Tuning a nanobody against EutN

The surface this nanobody covers on EutN, a bacterial ethanolamine utilization protein, is a stretch of strand near the end of the chain, together with nearby loops and the protein's first few residues. The binder's CDR3 lies along that strand, backbone bonded to backbone, while CDR1 and CDR2 meet the surrounding surface.

The target sequence: MTLCRVTGSVTTTIKHESLRGKTLLVCQPIDPATGADRGKTMVAVDTVQAGVGDTVLVLDEGTAARKILGEPAAPIRTVITAIVDTVIVDGA

The starting binder: EVQLVESGGGLVQPGGSLRLSCAASGFTFISLYEYWVRQAPGKGLEWVSEIDDDDGDTKYPQSVRGRFTISRDNAKNTLYLQMNSLRPEDTAVYYCAKSELEPLSPRRVRLHIVRGQGTLVTVSS

This is the structural model for those sequences.
């Protein structure tokens, strides 16, 4: 799973029937230690009602994502599975 | 509470090698990532390697790629960093760190970030 910040939403009309009515969010992977951006943004299906500015966990594994969504034939690889409520740093 | 203890730091000449160890003990939540960060004198923290606890995938920044290797021994609950071809700019305090997830509800988690106290690596003639 990948730790991400939600940076935007997809406003384009989605034509695939299995994605109809689902919210798609733009996710920026971040470094857990520093919070810095790391790698390319991805688009993920939101199952947790996340919003722009939230820190989230993204599953990037197509079989598991389809199982979580209940869509065995969906062209989807990525799902937001959790919102990070708080971050606790215990370093000293 | 989880505790992390680093070892294996010391003085080494340029071009040399060191292997750092990080022993984990105590209570743990769901492990997400284990990683190494470093802090050079007067600088901020820089991540230098990461291993995903789910699939074992490893990642490195360009500054250490090809020279550093992260690995884990699950039987010993120990994380390693093999550092080869060391350079003076690798001089830093090296910390191991762990990100863990505390389930709060089906859709919400708390992220715990724990670091050890660090081990000094000095690369100098």
């Amino acid at each position: 799973m990948t730790l991400c910040r939600v940076t935007g939403s997809v406003t384009t009309t989605i034509k695939h029937e299995s994605l109809r009515g689902k919210t798609l969010l733009v996710c920026q992977p971040i470094d857990p230690a520093t919070g810095a951006d790391r790698g390319k943004t991805m688009v993920a299906v939101d199952t947790v009602q996340a919003g722009v500015g939230d820190t989230v966990l993204v599953l990037d594994e197509g079989t598991a994502a389809r199982k979580i969504l209940g869509e065995p034939a969906a062209p989807i690889r990525t799902v937001i599975t959790a919102i990070v409520d708080t971050v606790i740093v215990d370093g000293a | 509470e989880v505790q992390l203890v680093e070892s294996g730091g010391g003085l080494v000449q340029p071009g040399g090698s060191l292997r750092l160890s990080c022993a984990a003990s105590g209570f743990t939540f769901i492990s997400l990532y284990e990683y190494w960060v470093r802090q050079a004198p007067g600088k901020g923290l820089e991540w230098v390697s990461e291993i995903d606890d789910d699939d074992g995938d490893t990642k490195y920044p360009q500054s250490v790629r090809g020279r550093f290797t992260i690995s884990r021994d699950n039987a010993k609950n120990t994380l390693y960093l093999q550092m080869n071809s060391l350079r003076p700019e690798d001089t830093a305090v090296y910390y191991c760190a762990k990100s863990e997830l505390e389930p709060l509800s089906p859709r919400r988690v708390r992220l715990h970030i724990v670091r050890g106290q660090g081990t000094l690596v000095t690369v100098s003639s």

Every structure and outcome here comes from computational prediction, and no binding has been measured. Residues are numbered sequentially along each chain, with no antibody scheme. Each trial mutates the best binder so far, called the template.

In the binder's CDR1, Y35 rests against the target's P32 and A33. What does Y35N do to binding? Predicted binding improves, and the variant becomes the template. N35 only grazes the target's D31, P32 and R38, but binder Y33 gains a hydrogen bond to the backbone of target L3, and binder I113 reaches target P32. A smaller side chain may let its neighbours settle closer.

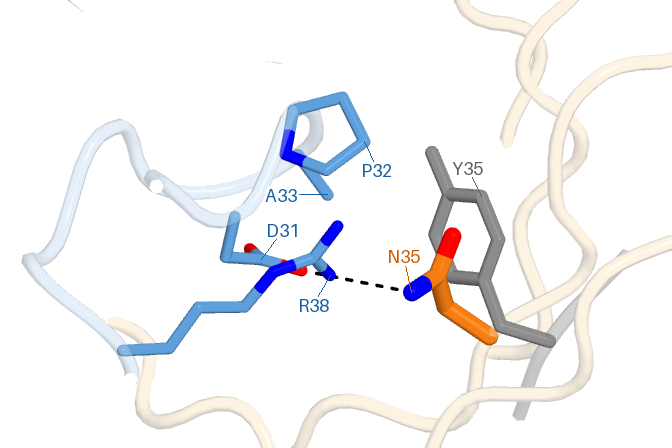
Y35N beside EutN's D31, P32, A33 and R38, with the old side chain gray, the new one orange and target residues blue. Dashes in these pictures mark polar contacts in a single prediction; the description keeps to bonds found in a majority of the models.

R110, in CDR3, lies against EutN's T86 and I88 and hydrogen-bonds to the former. Would R110F be a step backward? Yes, modelled binding worsens, so the template stays. F110 leans on target D85 instead, and binder L111 trades its backbone bond with target T86 for bonds to D85 and V87. The ring cannot replace arginine's hydrogen bond, and it seems to disturb the strand pairing.

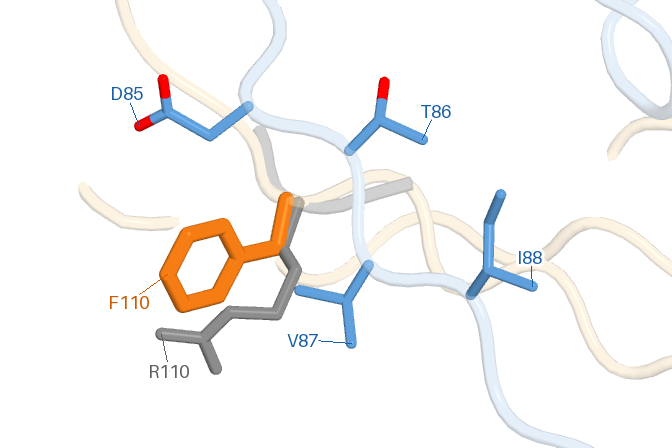
R110F with EutN's D85, T86, V87 and I88.

The binder's L111 touches target L3 and V87, and its backbone pairs with T86 and I88. Following L111I, how does the binder compare with the template? It is predicted to bind comparably, and the mutation is not kept. I111 retains the backbone bonds and target V87, exchanging L3 for V84. This hydrophobic patch apparently accepts a differently branched side chain of the same size.

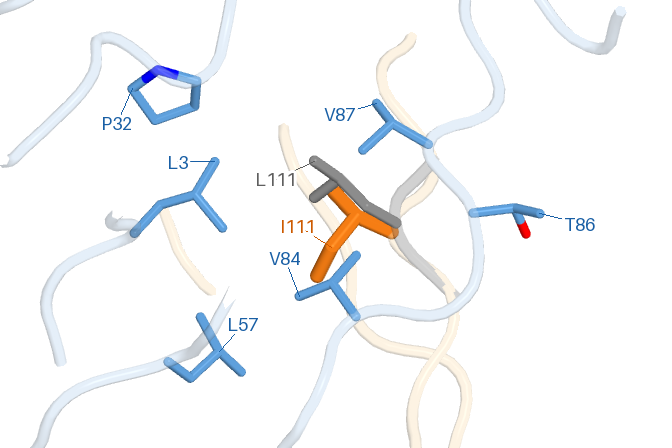
L111I among EutN's L3, V84, T86 and V87.

Binder Y33 bonds to the backbone of target M1 and L3 and touches P32. Binder V109 sits on target A82 and V84, and binder L111 on target L3 and V87. Would Y33I, V109W and L111V together mature affinity? No, they sharply erode predicted affinity and are dropped. No reliable pose emerges. Tryptophan may be too bulky for valine's place, but the three effects cannot be separated.

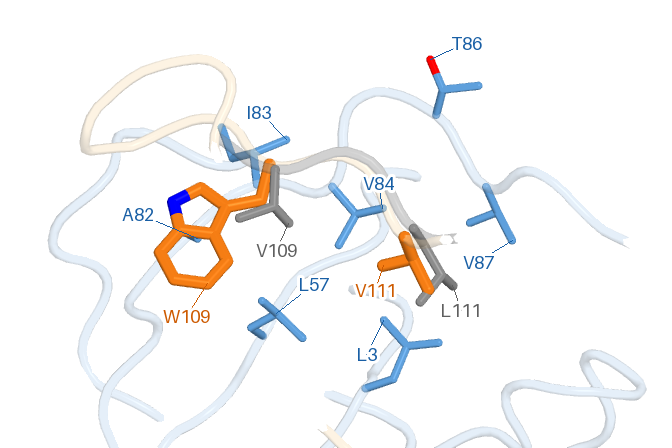
V109W and L111V with EutN's L3, A82, V84 and V87.

The binder's R107 lies against target V48 and shares a backbone bond with I83. True or false: would R107L cost some binding? False; computed binding is retained at about the same level, and the template is unchanged. L107 makes the same contacts, which suggests that the positive charge matters little here.

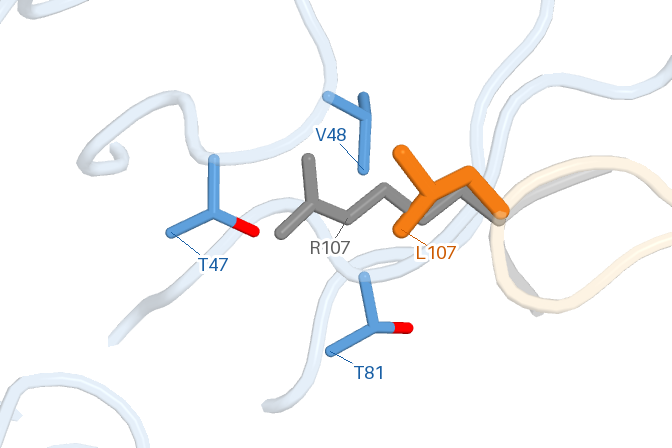
R107L near EutN's T47, V48 and T81.

Back at binder L111, the side chain nestles against target L3 and V87. How does an L111D variant compare in affinity? It falls far short of the template in the prediction and is discarded. D111 keeps both backbone bonds and still meets target V87, but loses L3. Pressing a carboxylate against hydrocarbon means shedding water with little in return, which probably explains the loss.

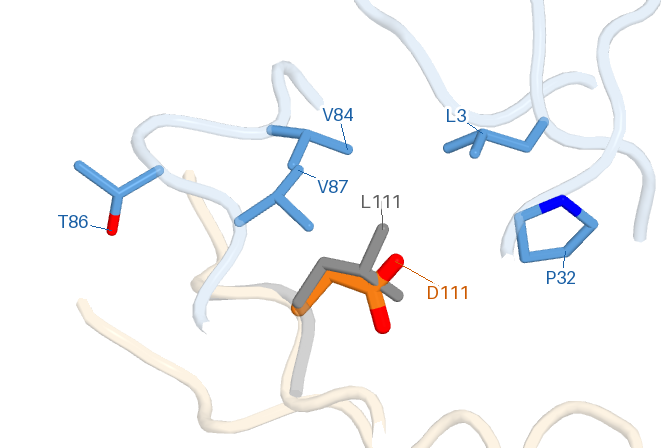
L111D with EutN's L3, V84, T86 and V87.

Binder E50 forms a salt bridge with target R38, binder R108 forms another with target D85, and binder R107 touches target V48. What is the effect of combining E50I, R107I and R108G? Predicted binding suffers badly, and the template stands. The binder cannot be placed with confidence. Removing two salt-bridging side chains is a plausible cause, as is glycine's flexibility, though no mutation can be singled out.

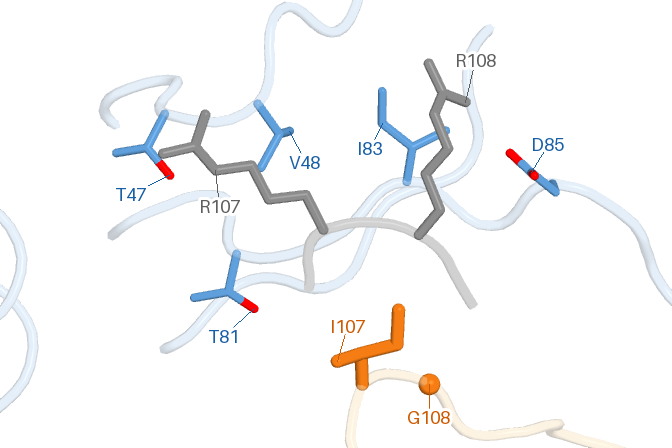
R107I and R108G, laid onto the template's pose, near EutN's V48, I83 and D85.

L111M puts a longer, unbranched side chain where the binder's leucine meets target L3 and V87. Would that be a step backward? No, in the model it is more like standing still, and leucine stays. M111 keeps the same partners and backbone bonds, consistent with a site that wants a hydrophobic residue of about this size.

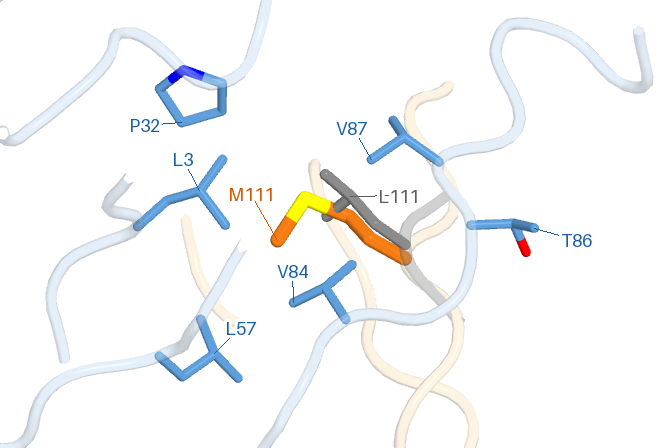
L111M among EutN's L3, L57, V84 and V87.

Binder E50 pairs with target R38 while sitting near the like-charged D31, and binder L101 and R107 touch target L57 and V48, respectively. Following E50D, L101I and R107L, how does the binder compare? It is predicted to bind better, and all three enter the template. D50 keeps the salt bridge and now also presses against target R38, as does binder K59. I101 and L107 keep their predecessors' contacts. Since R107L alone is neutral, the gain probably involves the other two mutations or the combination.

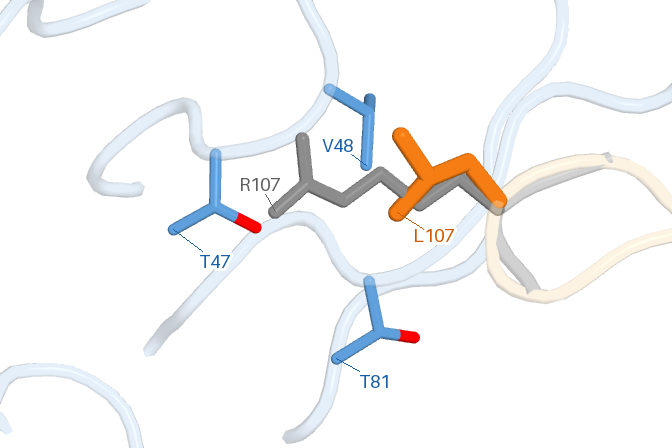
R107L alongside EutN's T47, V48 and T81.

In CDR2, D52 only brushes the target's M1. Would D52M count as affinity maturation? No, computed affinity stays flat, and the mutation is left out. M52 does settle against target M1, and binder D54 bonds to that residue's backbone, but binder Y33 loses a hydrogen bond to target R38. The gains and losses may cancel.

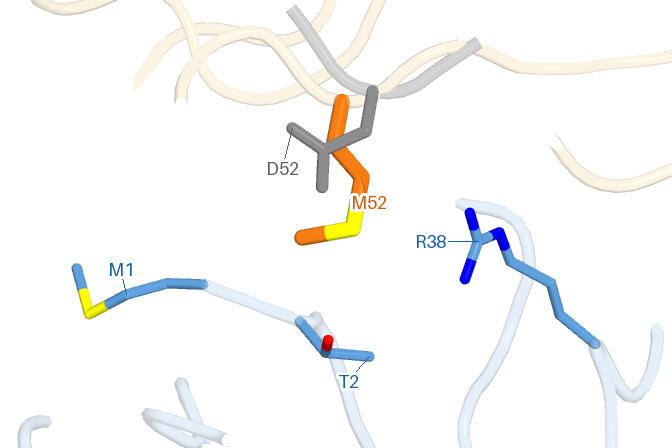
D52M with EutN's M1, T2 and R38.

In this template, binder N35 hydrogen-bonds to target D31. Binder V109 touches target L57, A82 and V84, and binder L111 touches target L3 and V87. True or false: would N35R, V109F and L111H cost binding? True, much of the predicted binding is lost, and none is kept. With no trustworthy pose, the cause is uncertain, though added bulk and polarity at two hydrophobic sites could contribute.

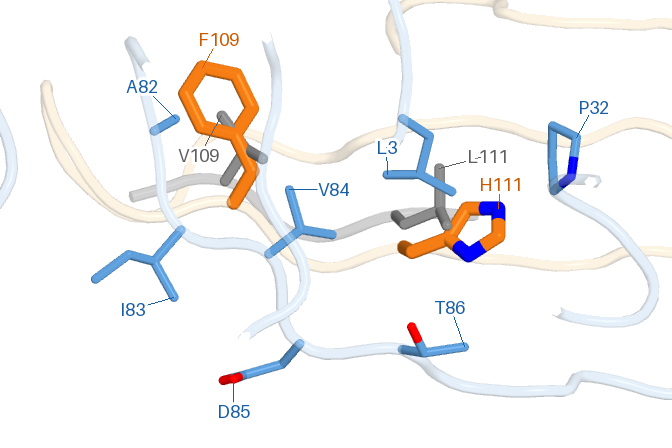
L111H and V109F near EutN's L3, A82, V84 and T86.

The binder's I113 sits between the target's loop residues P32 and A33 and strand residues V87 and V89. How does I113N compare with the template in affinity? Its expected affinity falls far short, so it is set aside. N113 keeps the backbone bonds to target I88 and D90 and adds a hydrogen bond to the backbone of P32, but the hydrophobic contacts vanish. The polar bond seems a poor substitute.

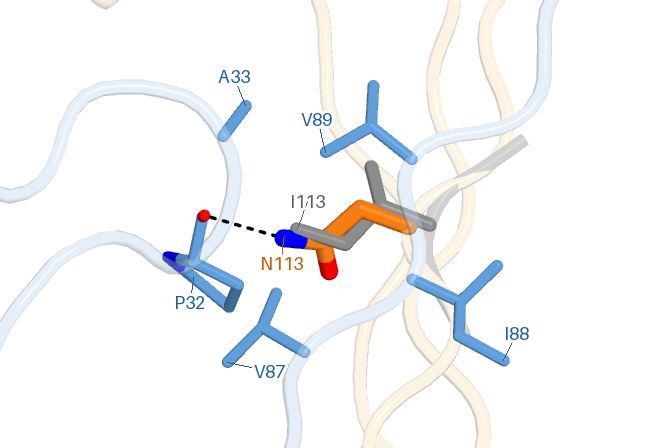
I113N with EutN's P32, A33, V87 and V89.

I113M replaces the same binder isoleucine, between EutN's loop and strand, with a flexible nonpolar residue. What does it do to binding? Modelled binding suffers, though less than with asparagine, and the template holds. M113 touches target P32, A33 and V89 but not V87. That difference alone may not explain the result; holding a flexible chain still could also carry a cost.

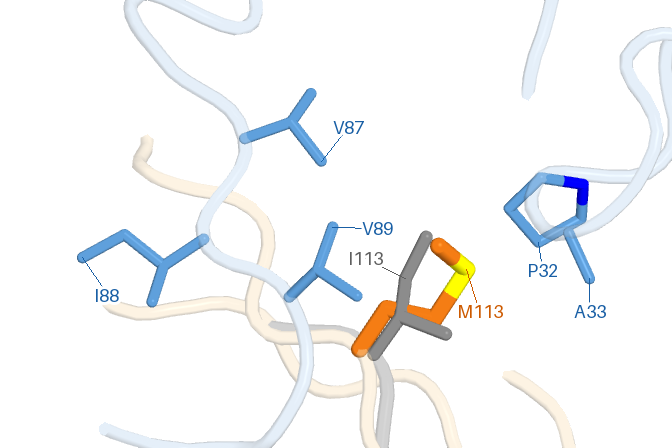
I113M beside EutN's P32, A33, V87 and V89.

Binder L107 rests on target V48, with its backbone bonded to I83. Would L107S be a step backward? No, predicted binding hardly moves, and leucine remains. Even the small, polar S107 keeps both interactions. With arginine, leucine and serine performing alike, this position probably contributes mainly through its backbone.

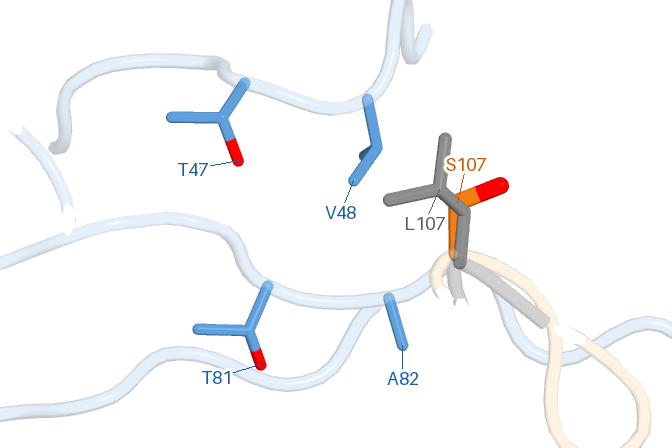
L107S near EutN's T47, V48, T81 and A82.

Binder Y33 touches target P32 and R38, hydrogen-bonding to R38 and the backbone of L3. Binder S99 and V114 merely skim target P32 and D90, respectively. Following Y33F, S99G and V114W, how does the binder compare? It is predicted to bind worse, and the set is dropped. F33 keeps only target P32, G99 makes no lasting contact, and W114 lies on target D90 and G91. Losing tyrosine's hydroxyl may hurt, but so might glycine loosening CDR3.

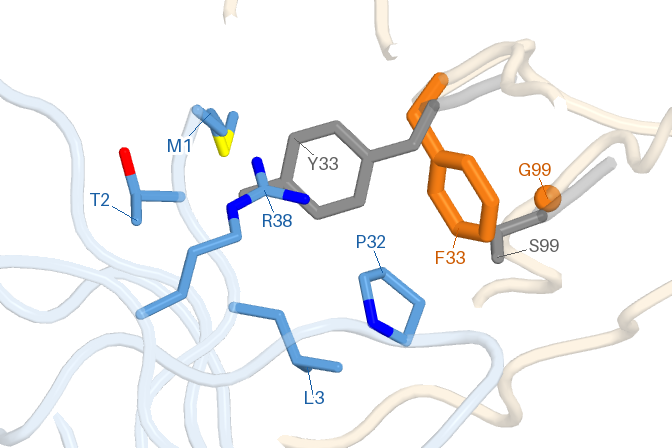
Y33F and S99G with EutN's M1, L3, P32 and R38.

The binder's I101 touches target L57, its L107 touches target V48, and its L111 touches target L3 and V87. Would I101R, L107I and L111Q mature affinity? No, they severely erode computed affinity, and the template is retained. R101 and I107 keep their partners, while Q111 loses target L3, as does binder Y33. The resemblance to L111D suggests that polarity at 111 is at fault, though this trial does not isolate it.

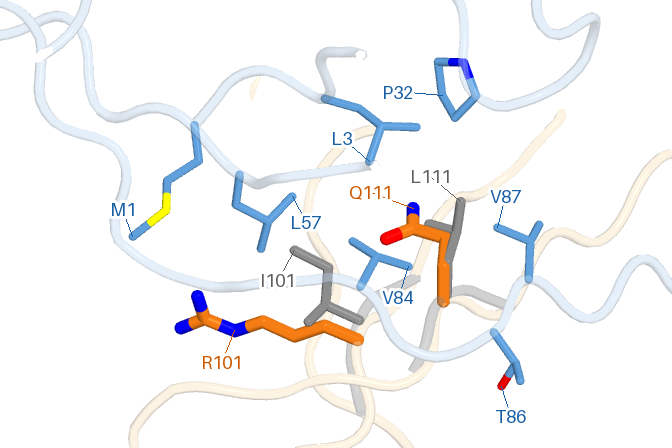
L111Q and I101R among EutN's L3, L57, V84 and V87.

Binder E34 has no stable contact with EutN, binder D50 pairs with target R38 near D31, and binder I113 touches target P32, A33, V87 and V89. True or false: would E34D, D50E and I113W cost binding? False; the variant gains predicted binding and becomes the template. D34 still makes no steady contact, and E50 keeps the salt bridge without crowding target D31. W113 retains the backbone bonds and covers target P32, A33, V89 and D90, and binder R115 now meets that aspartate too. The broad ring may suit the space between loop and strand, but the credit belongs to the three mutations together.

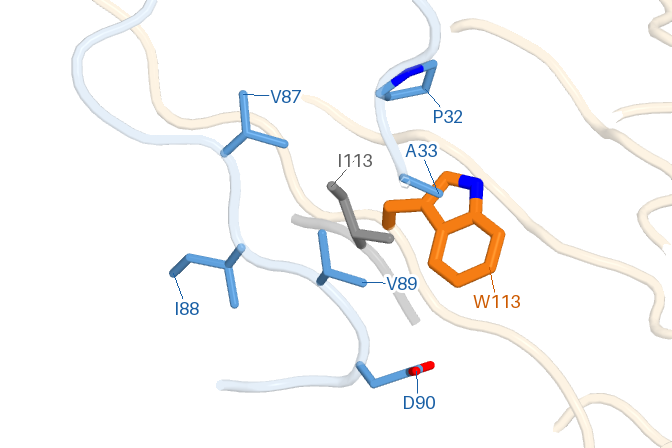
I113W with EutN's P32, A33, V87, V89 and D90.

That variant is the best design overall, with a confidently modelled interface and far better predicted binding than the start. It carries E34D, Y35N, L101I, R107L and I113W, with position 50 back at glutamate.

The final binder: EVQLVESGGGLVQPGGSLRLSCAASGFTFISLYDNWVRQAPGKGLEWVSEIDDDDGDTKYPQSVRGRFTISRDNAKNTLYLQMNSLRPEDTAVYYCAKSEIEPLSPLRVRLHWVRGQGTLVTVSS

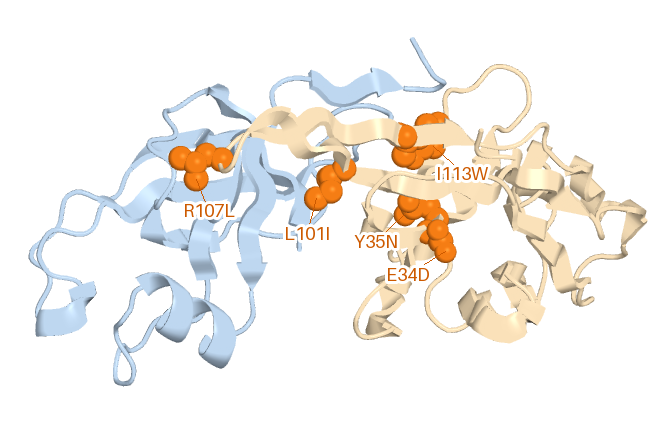
The final complex, with EutN pale blue, the binder pale orange and side chains that differ from the start as orange spheres.

The predictions favor a CDR3 whose residues 107, 109, 111 and 113 pair backbone to backbone with EutN between I83 and D90. Binder position 111 wants a medium-sized hydrophobic side chain, with leucine, isoleucine and methionine all serving. Position 113 does well with isoleucine or, in the final combination, tryptophan, and less well with methionine. Valine is the safe choice at 109, where aromatics appear only in poorly performing combinations, while 107 tolerates quite different side chains.

Around that core, the models favor asparagine over tyrosine at binder position 35, arginine over phenylalanine at 110, and leucine or isoleucine at 101 against target L57. The better designs also keep binder Y33, an acid at 50 facing target R38, and arginine at 108 facing target D85, although these are never changed singly. The clearest things to avoid are a charge like aspartate's at binder position 111 and a polar side chain like asparagine at 113, since either sharply lowers predicted binding even with the backbone bonds intact.